# Side-chain replacements in a minibinder against a YciI family protein

A glutamine projects from a helix of the target, a YciI family protein from Amycolatopsis, and the starting 93-residue minibinder cradled it against a β-sheet. The structures here were modeled rather than measured, so every effect on binding is a prediction.

Target sequence: MWYLTIQRWTGDRQKALSELVEDHLAWMAEQLRAGNVLLAGPSADMELGIVVFRAENQAEADELCRADPFVAAGYREFDLIAWDVHQLFGVNASRLPPRTGNSTGPGS

Starting binder: SDDDYDDVEFDSMSLIMYYEDLNGNRGTIARAYDADGDKYTIVLYEDSDGDVILTLRNKNTKTELNISPELEDELVSRIRELVRQDSDPYPFF

Predicted complex (target, then binder):
């Protein structure tokens, strides 16, 4: 199942970053290595952290979010939404022109 | 206090993260080491009006340093140069 989490600062951001940013990045890197993260990034105003990830169930998804060092230390809170994704666009949205050189796609 | 500025000189400094929002606010986080091998995290926030907040933390002692305005200006300049030289300006957050 896919999950959407929206994370927001509830504590001192400067302090949280100075104390825990490398721990937070290590937590995110673990999720990336596990292949659980589809999309991640801040909102355009940098006030929110937004992650789309997979988990087996709501309890596992919640546990993953609470393991974020920023959340565990009380600097961030999160919302968690189970997301039934019906449409995914981009990679098959249009046919790309052939590249110069070797095109190996049969029947393209 | 203004009488007890911490003094530090860094042997190396590298970026952890840089971002710029649509309003022109910028955040930069850097890792630095001194000659004794102590590790530091530097968090620089610059708002769109040009106001700066810099936090310098010694990771080994778990303390925030009280730095002079002169050292702050030096660190801001050094961090801005690191950002200018970086080929990957938008790592994920």
């Amino acid at each position: 199942m896919w999950y959407l989490t929206i994370q927001r600062w509830t504590g001192d951001r400067q302090k949280a970053l100075s104390e825990l940013v490398e721990d937070h990045l290590a937590w995110m890197a673990e999720q990336l290595r596990a292949g659980n993260v589809l999309l991640a990034g801040p909102s355009a105003d940098m006030e929110l952290g937004i992650v789309v990830f997979r988990a087996e169930n709501q309890a596992e998804a919640d546990e993953l979010c609470r393991a974020d060092p920023f959340v565990a230390a009380g600097y961030r809170e999160f919302d968690l939404i189970a997301w039934d994704v019906h449409q995914l666009f981009g990679v098959n949205a249009s046919r790309l022109p052939p590249r110069t050189g070797n095109s190996t796609g049969p029947g393209s | 206090s203004d009488d007890d500025y911490d003094d530090v000189e860094f042997d190396s400094m590298s970026l952890i993260m840089y971002y710029e929002d649509l309003n022109g606010n910028r955040g930069t986080i850097a890792r630095a080491y001194d000659a004794d091998g102590d590790k530091y995290t530097i968090v620089l926030y610059e708002d769109s009006d040009g106001d700066v907040i810099l936090t310098l933390r010694n990771k080994n002692t778990k303390t925030e340093l009280n730095i002079s305005p002169e050292l702050e200006d030096e660190l801001v300049s050094r961090i801005r140069e690191l950002v200018r030289q970086d080929s990957d300006p938008y790592p994920f957050f």

That glutamine is Q14. The target's site continued through the greasy L17 and V21, the polar S18 and the acidic E19 and E22, and included a loop carrying A44, D45 and M46. Each variant was made from the best design so far, called the reference, and compared with it. All replacements were in the binder.

## 1. I16→W and I29→G

I16, on the first strand, lay against the target's E22, while I29, on the second, covered the target's L17 and V21. The variant ranked far lower, with no reliable binding arrangement. Tryptophan may have crowded the interface, or glycine may have removed hydrophobic cover and weakened the strand; their effects could not be separated.

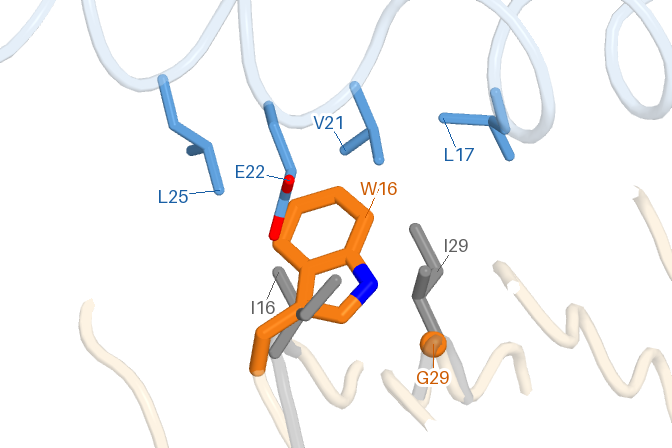
I16→W and I29→G overlaid on the earlier pose near target L17, V21, E22 and L25, with old side chains gray, new ones orange and target residues blue. These views use one predicted model apiece and draw its polar contacts as dashes; the text goes by what most predictions agree on, which may be fewer bonds.

## 2. L54→M and E72→L

L54, on the fourth strand, only grazed the target's Q14, and E72, in the first helix, made no lasting contact. Predicted binding was stronger, and this became the reference. Neither new residue added a contact, but the binder repositioned, and its terminal F93 left the target's L17 for M28 and G41. The benefit may have been indirect, through the binder's own packing.

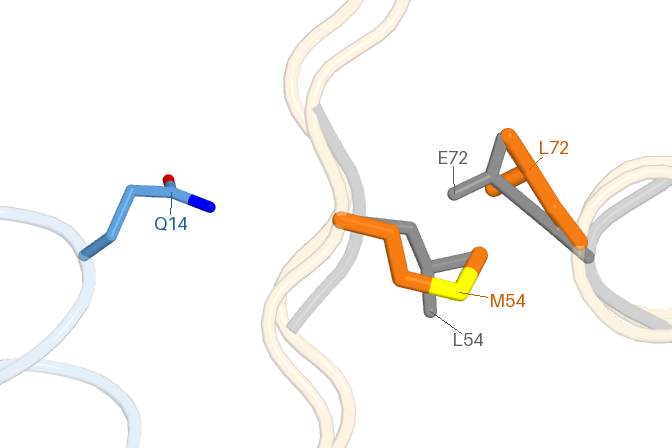
L54→M and E72→L, with target Q14.

## 3. I53→E

I53, on the fourth strand, rested against the target's Q14. With glutamate there, the design ranked about level, and the reference stayed. E53 still leaned on Q14, suggesting that its methylene groups could stand in for isoleucine.

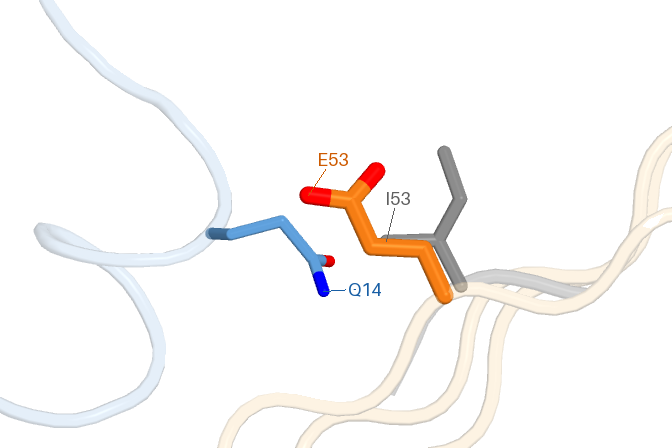
I53→E beside target Q14.

## 4. A30→F

A30, on the second strand, had no consistent partner on the target. The phenylalanine variant was predicted to bind worse. F30 found no partner either, so contacts do not explain the loss; the ring may have disturbed the binder's fold.

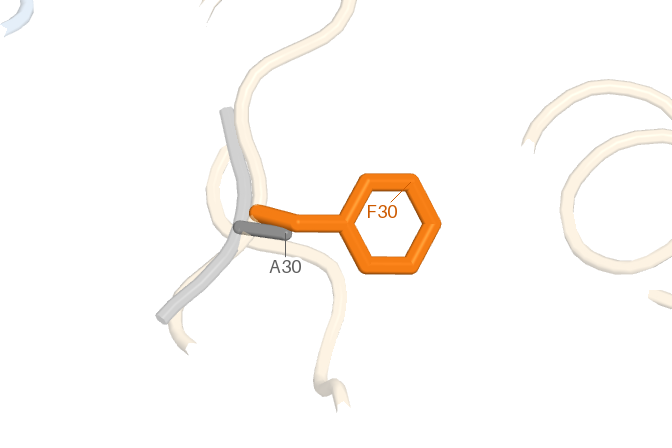
A30→F, with no target residue close enough to be drawn.

## 5. G27→L

G27, also on the second strand, had no side chain and no stable contact with the target. Leucine made predicted binding much stronger, and the variant became the reference.

L27 reached the target's L17 and M46, spanning helix and loop. The binder's Y19 also gained contact with the target's P42, while binder K59 lost a hydrogen bond to the backbone of target S18. Leucine probably filled a gap between two hydrophobic side chains, shielding them from water, and it also suits a strand better than glycine does.

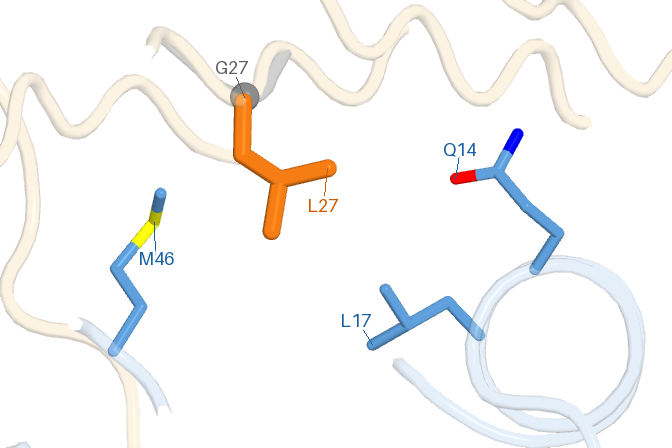
G27→L among target Q14, L17 and M46.

## 6. D21→S and Y45→Q

D21, on the first strand, sat against the target's D45 and M46. Y45, on the third, brushed the target's R13, Q14 and M46. The pair was predicted to bind much worse, and the complex could not be modeled convincingly. Lost support for the target's loop or loss of the aromatic ring could have been responsible.

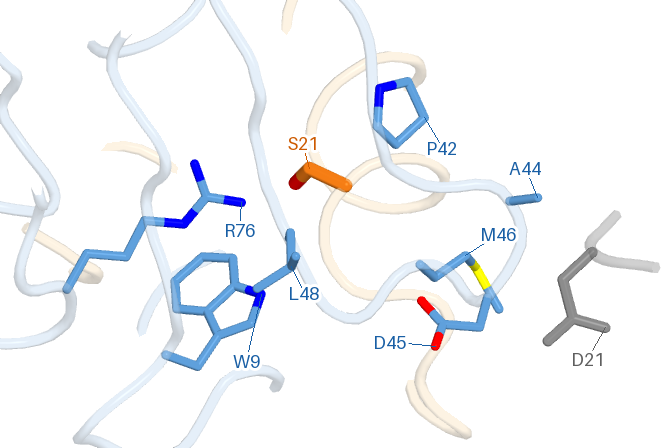
D21→S overlaid on the earlier pose near target P42, A44, D45 and M46.

## 7. N25→D and Y45→D

N25, on the second strand, just reached the target's M46, and Y45 had its light contacts with the target's R13, Q14 and M46. This variant ranked far below the reference, with no dependable placement. Extra negative charge near the target's methionine and acidic D45 may have been costly, as may the missing tyrosine.

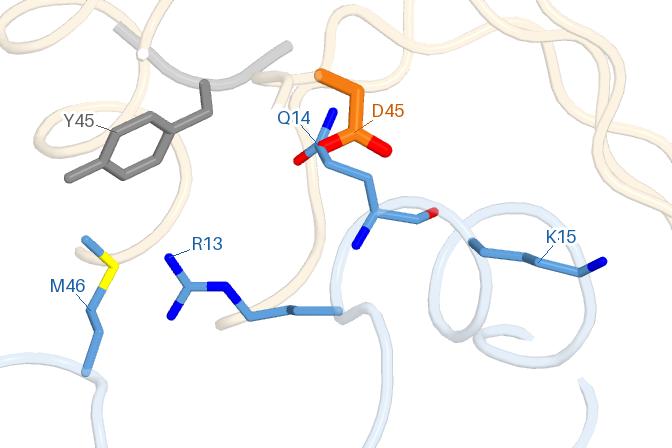
Y45→D overlaid on the earlier pose near target R13, Q14, K15 and M46.

## 8. M54→L

This replacement restored the original leucine where methionine skimmed the target's Q14. Predicted binding was essentially unchanged, and M54 was retained. L54 made the same faint contact. That points to E72→L as the likelier source of the gain in variant 2, although the comparison now included L27.

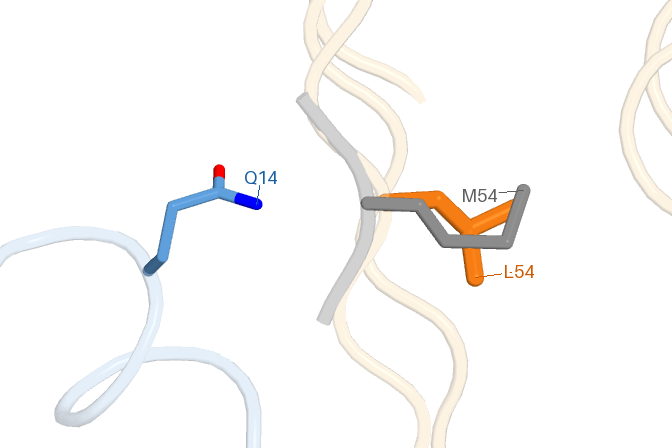
M54→L near target Q14.

## 9. I16→R

Arginine replaced the first-strand isoleucine lying against the target's E22. The design ranked far lower. A salt bridge might have seemed possible, but no trustworthy complex emerged. The position probably needed compact hydrophobic bulk, and the binder's R31 and K39 already supplied positive charge to E22.

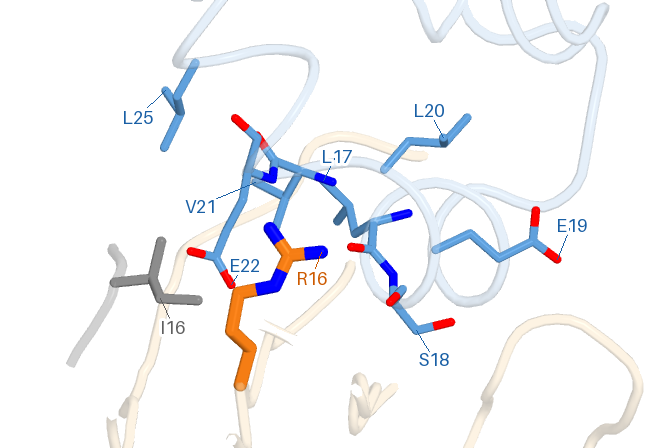
I16→R overlaid on the earlier pose near target S18, V21, E22 and L25.

## 10. Y45→E and F92→L

Y45 lightly touched the target's R13, Q14 and M46, and F92, in the tail, skimmed the target's G41 and P42. Predicted binding was weaker.

E45 formed a salt bridge with the target's R13 and a hydrogen bond with Q14, while L92 kept the faint tail contacts. The backbone hydrogen bond to Q14 passed from binder V43 to T55, and binder F93 left the target's H24, its partner in the reference. The new polar bonds may not have repaid that rearrangement or the cost of shedding water.

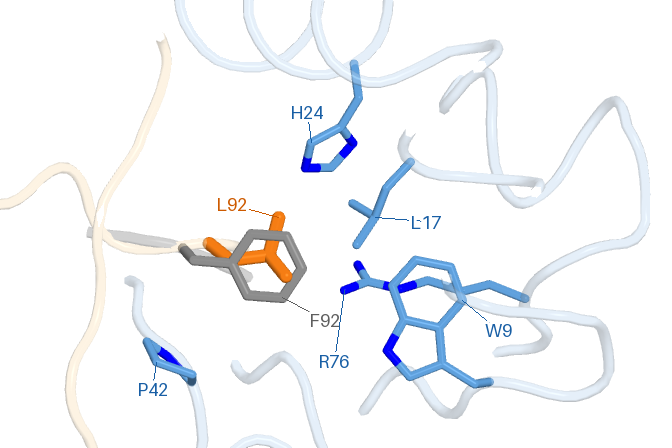
F92→L near target W9, L17, H24, P42 and R76.

## 11. T55→I

T55, on the fourth strand, hydrogen-bonded to the target's Q14. Isoleucine, also β-branched but lacking the hydroxyl, was predicted to bind worse.

I55 pressed against the target's Q14, K15 and S18, and the binder moved. New contacts included a salt bridge from binder E64 to target K15. However, binder V43 lost its backbone hydrogen bond to Q14, I53 lost its contact there, and R57 lost its salt bridge to target E19. Threonine's small size and hydroxyl probably helped keep the sheet aligned around the glutamine.

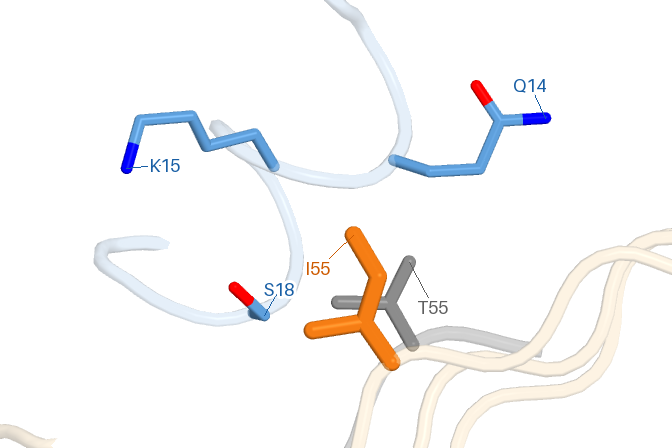
T55→I beside target Q14, K15 and S18.

## 12. V43→T and F93→D

V43, on the third strand, contacted the target's Q14, L17 and S18 and bonded to Q14 through its backbone. F93 lay on the target's H24. Together the replacements ranked far lower.

T43 kept L17 and S18 and made a hydrogen bond to Q14, but binder T55 lost its own, and I53 exchanged packing for a backbone bond. D93 met the target's G41 and P42 and formed a salt bridge with R76. Disruption around Q14 or a poorly hydrated aspartate could each explain the drop.

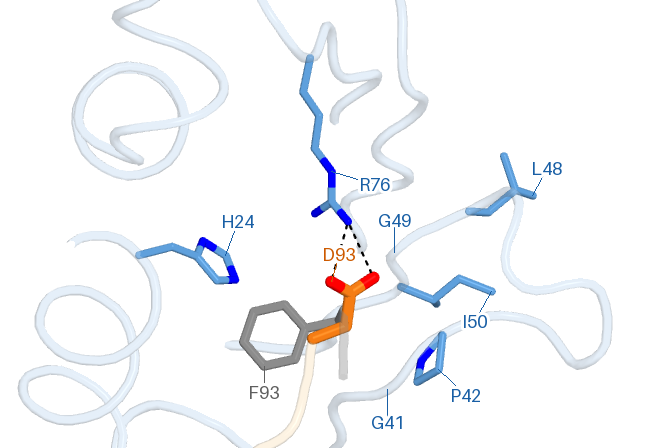
F93→D near target H24, G41, P42 and R76.

## 13. F92→L and F93→T

In the tail, F92 grazed the target's G41 and P42, and F93 contacted the target's H24. Replacing both left predicted binding about the same, and the reference was kept. L92 brushed the target's L25, M28, L32 and A40, while T93 settled on P42. The tail seemed adaptable, which makes Y45→E the stronger suspect in variant 10.

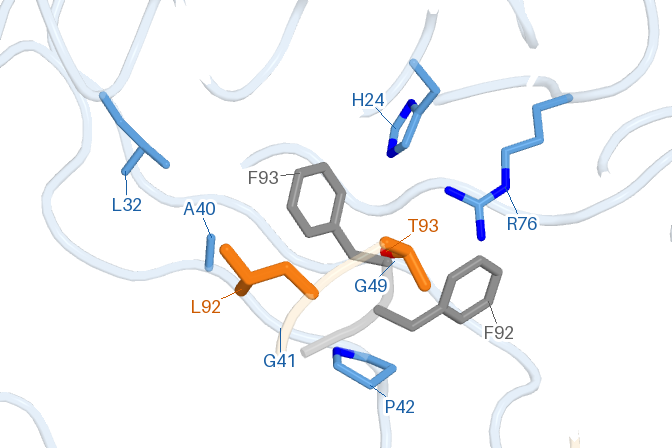
F92→L and F93→T near target H24, L32, A40, G41 and P42.

## 14. I53→W and F93→H

I53 lay beside the target's Q14, and F93 beside the target's H24. This combination was predicted to bind far worse.

W53 still touched Q14, H93 had no regular partner, and the binder sat differently. Despite new contacts from binder T41 and T55, both L27 and I29 lost the target's L17, and K39 lost its salt bridge to the target's E22. Bulky tryptophan may have levered the sheet away, though histidine could have contributed.

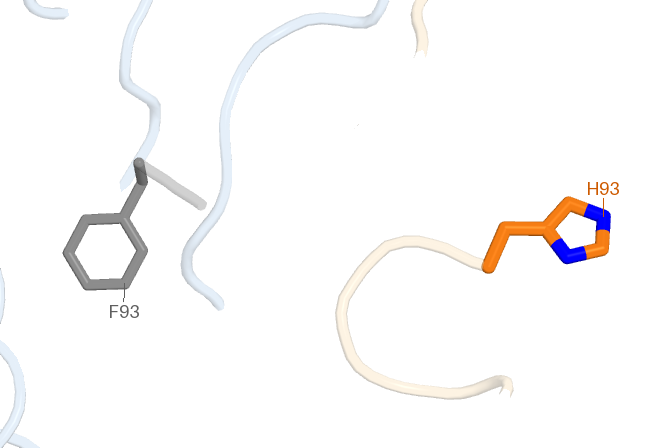
F93→H with the old binder overlaid on the new pose and no target residue close enough to be drawn.

## 15. F93→V

Valine alone replaced the terminal ring that rested on the target's H24. The ranking hardly moved, so the reference stood. V93 contacted the target's L25 and M28 instead, suggesting that another hydrophobic resting place served equally well.

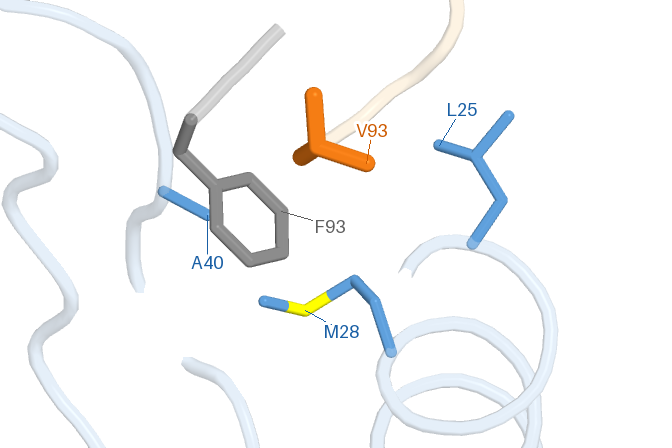
F93→V near target L25, M28 and A40, with the old binder overlaid on the new pose.

## 16. I16→N

Asparagine, small and polar, replaced the isoleucine next to the target's E22. Predicted binding was much weaker, and the binder's position was uncertain. Since arginine had fared similarly, excess length could not be the whole explanation. Isoleucine's hydrophobicity and preference for strands probably mattered.

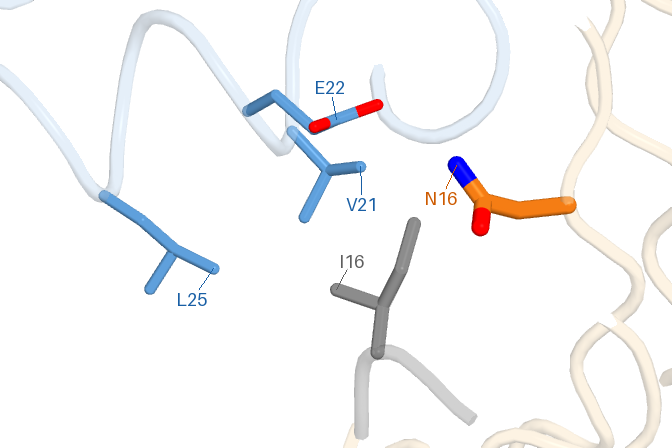
I16→N overlaid on the earlier pose near target V21, E22 and L25.

## 17. Y45→R and R57→E

Y45 bordered the target's R13, Q14 and M46. R57, on the fourth strand, lay along the target's S18 and E19 and formed a salt bridge with E19. The variant fell far down the ranking.

R45 brought positive charge close to the target's R13, and E57 hydrogen-bonded to S18 but gave up the salt bridge. Both replacements opposed the local charge pattern, so either could have hurt.

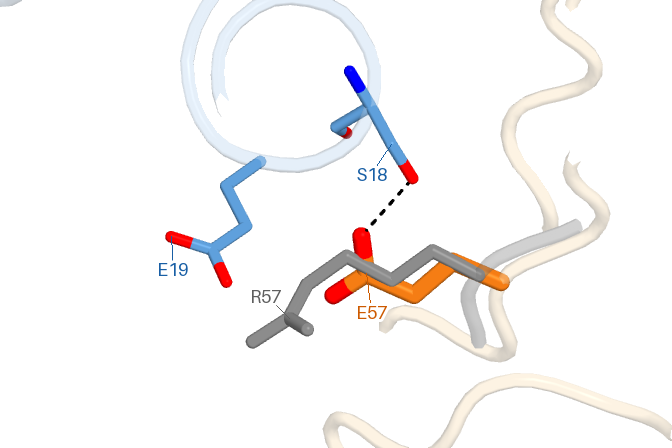
R57→E beside target S18 and E19.

## 18. K39→R

K39, on the third strand, formed a salt bridge with the target's E22. Arginine was predicted to bind about as well and was not carried forward. R39 preserved the bridge, suggesting that either cation would do. Binder F93 lost contact with the target's H24 at no evident cost.

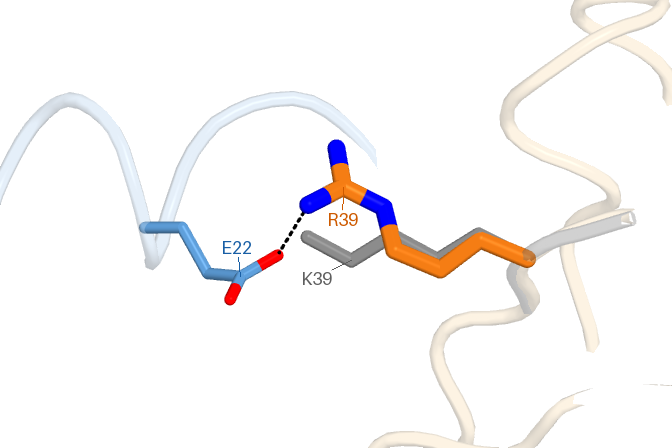
K39→R beside target E22, with the old binder overlaid on the new pose.

## 19. R31→Y and K59→N

R31, on the second strand, formed a salt bridge with the target's E22, and K59, in a loop, hydrogen-bonded to the backbone of the target's E19. The variant ranked lower.

Y31 only skimmed the target's V21 and E22, and N59 just reached S18. The binder shifted, separating its I16 from target E22 and breaking its R57 bridge to target E19. Removing two positive charges from this acidic stretch probably loosened the fit, though their shares are unknown.

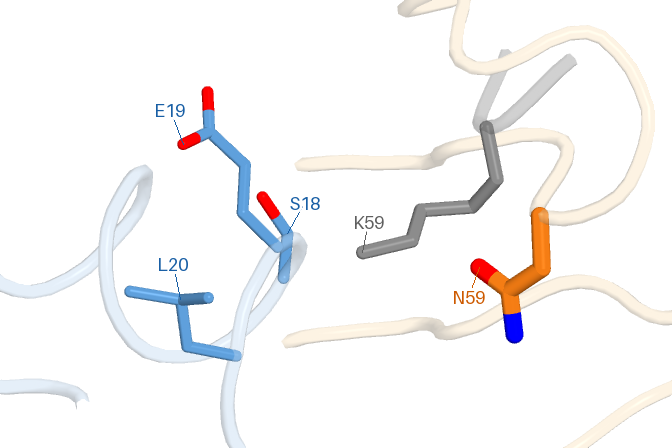
K59→N near target S18, E19 and L20.

## What this target wants from a binder

The best design was variant 5, carrying G27→L, L54→M and E72→L. It ranked far above the start, with a confidently modeled interface.

Final binder: SDDDYDDVEFDSMSLIMYYEDLNGNRLTIARAYDADGDKYTIVLYEDSDGDVIMTLRNKNTKTELNISPELLDELVSRIRELVRQDSDPYPFF

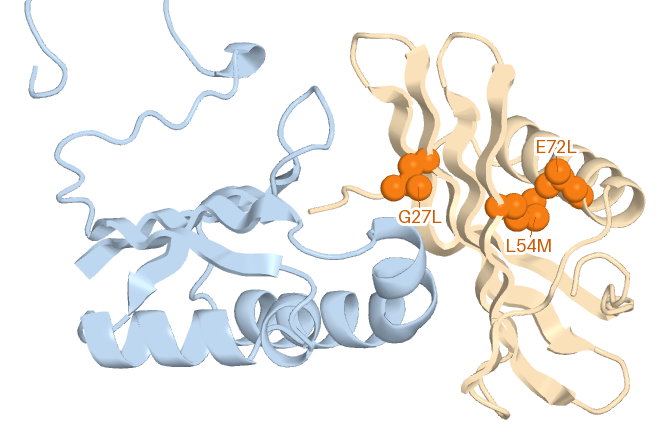
The final complex, with the target pale blue, the binder pale orange and side chains that differ from the start as orange spheres.

The predictions favor medium-sized hydrophobic side chains on the binder's sheet: leucine at 27 spanning the target's L17 and M46, I29 over L17 and V21, and isoleucine at 16. Around the target's Q14, they favor keeping the binder's V43 backbone bond and T55 hydroxyl, while position 53 accepted isoleucine or glutamate.

The target's acidic E22 and E19 appear to want positive partners, supplied by binder R31, lysine or arginine at 39, R57 and K59. Binder Y19, D21 and L22 held the target's loop in the model, although none was tested alone. Tyrosine at binder position 45 is the cautious choice, since every paired variant that removed it ranked lower. The tail could accept smaller uncharged residues, and leucine at 72 may help indirectly.

The predictions argue against polar or charged residues at binder position 16, isoleucine at 55, phenylalanine at 30 and, less certainly, tryptophan at 53. They also discourage adding a salt bridge at the expense of the hydrogen bonds around the target's Q14.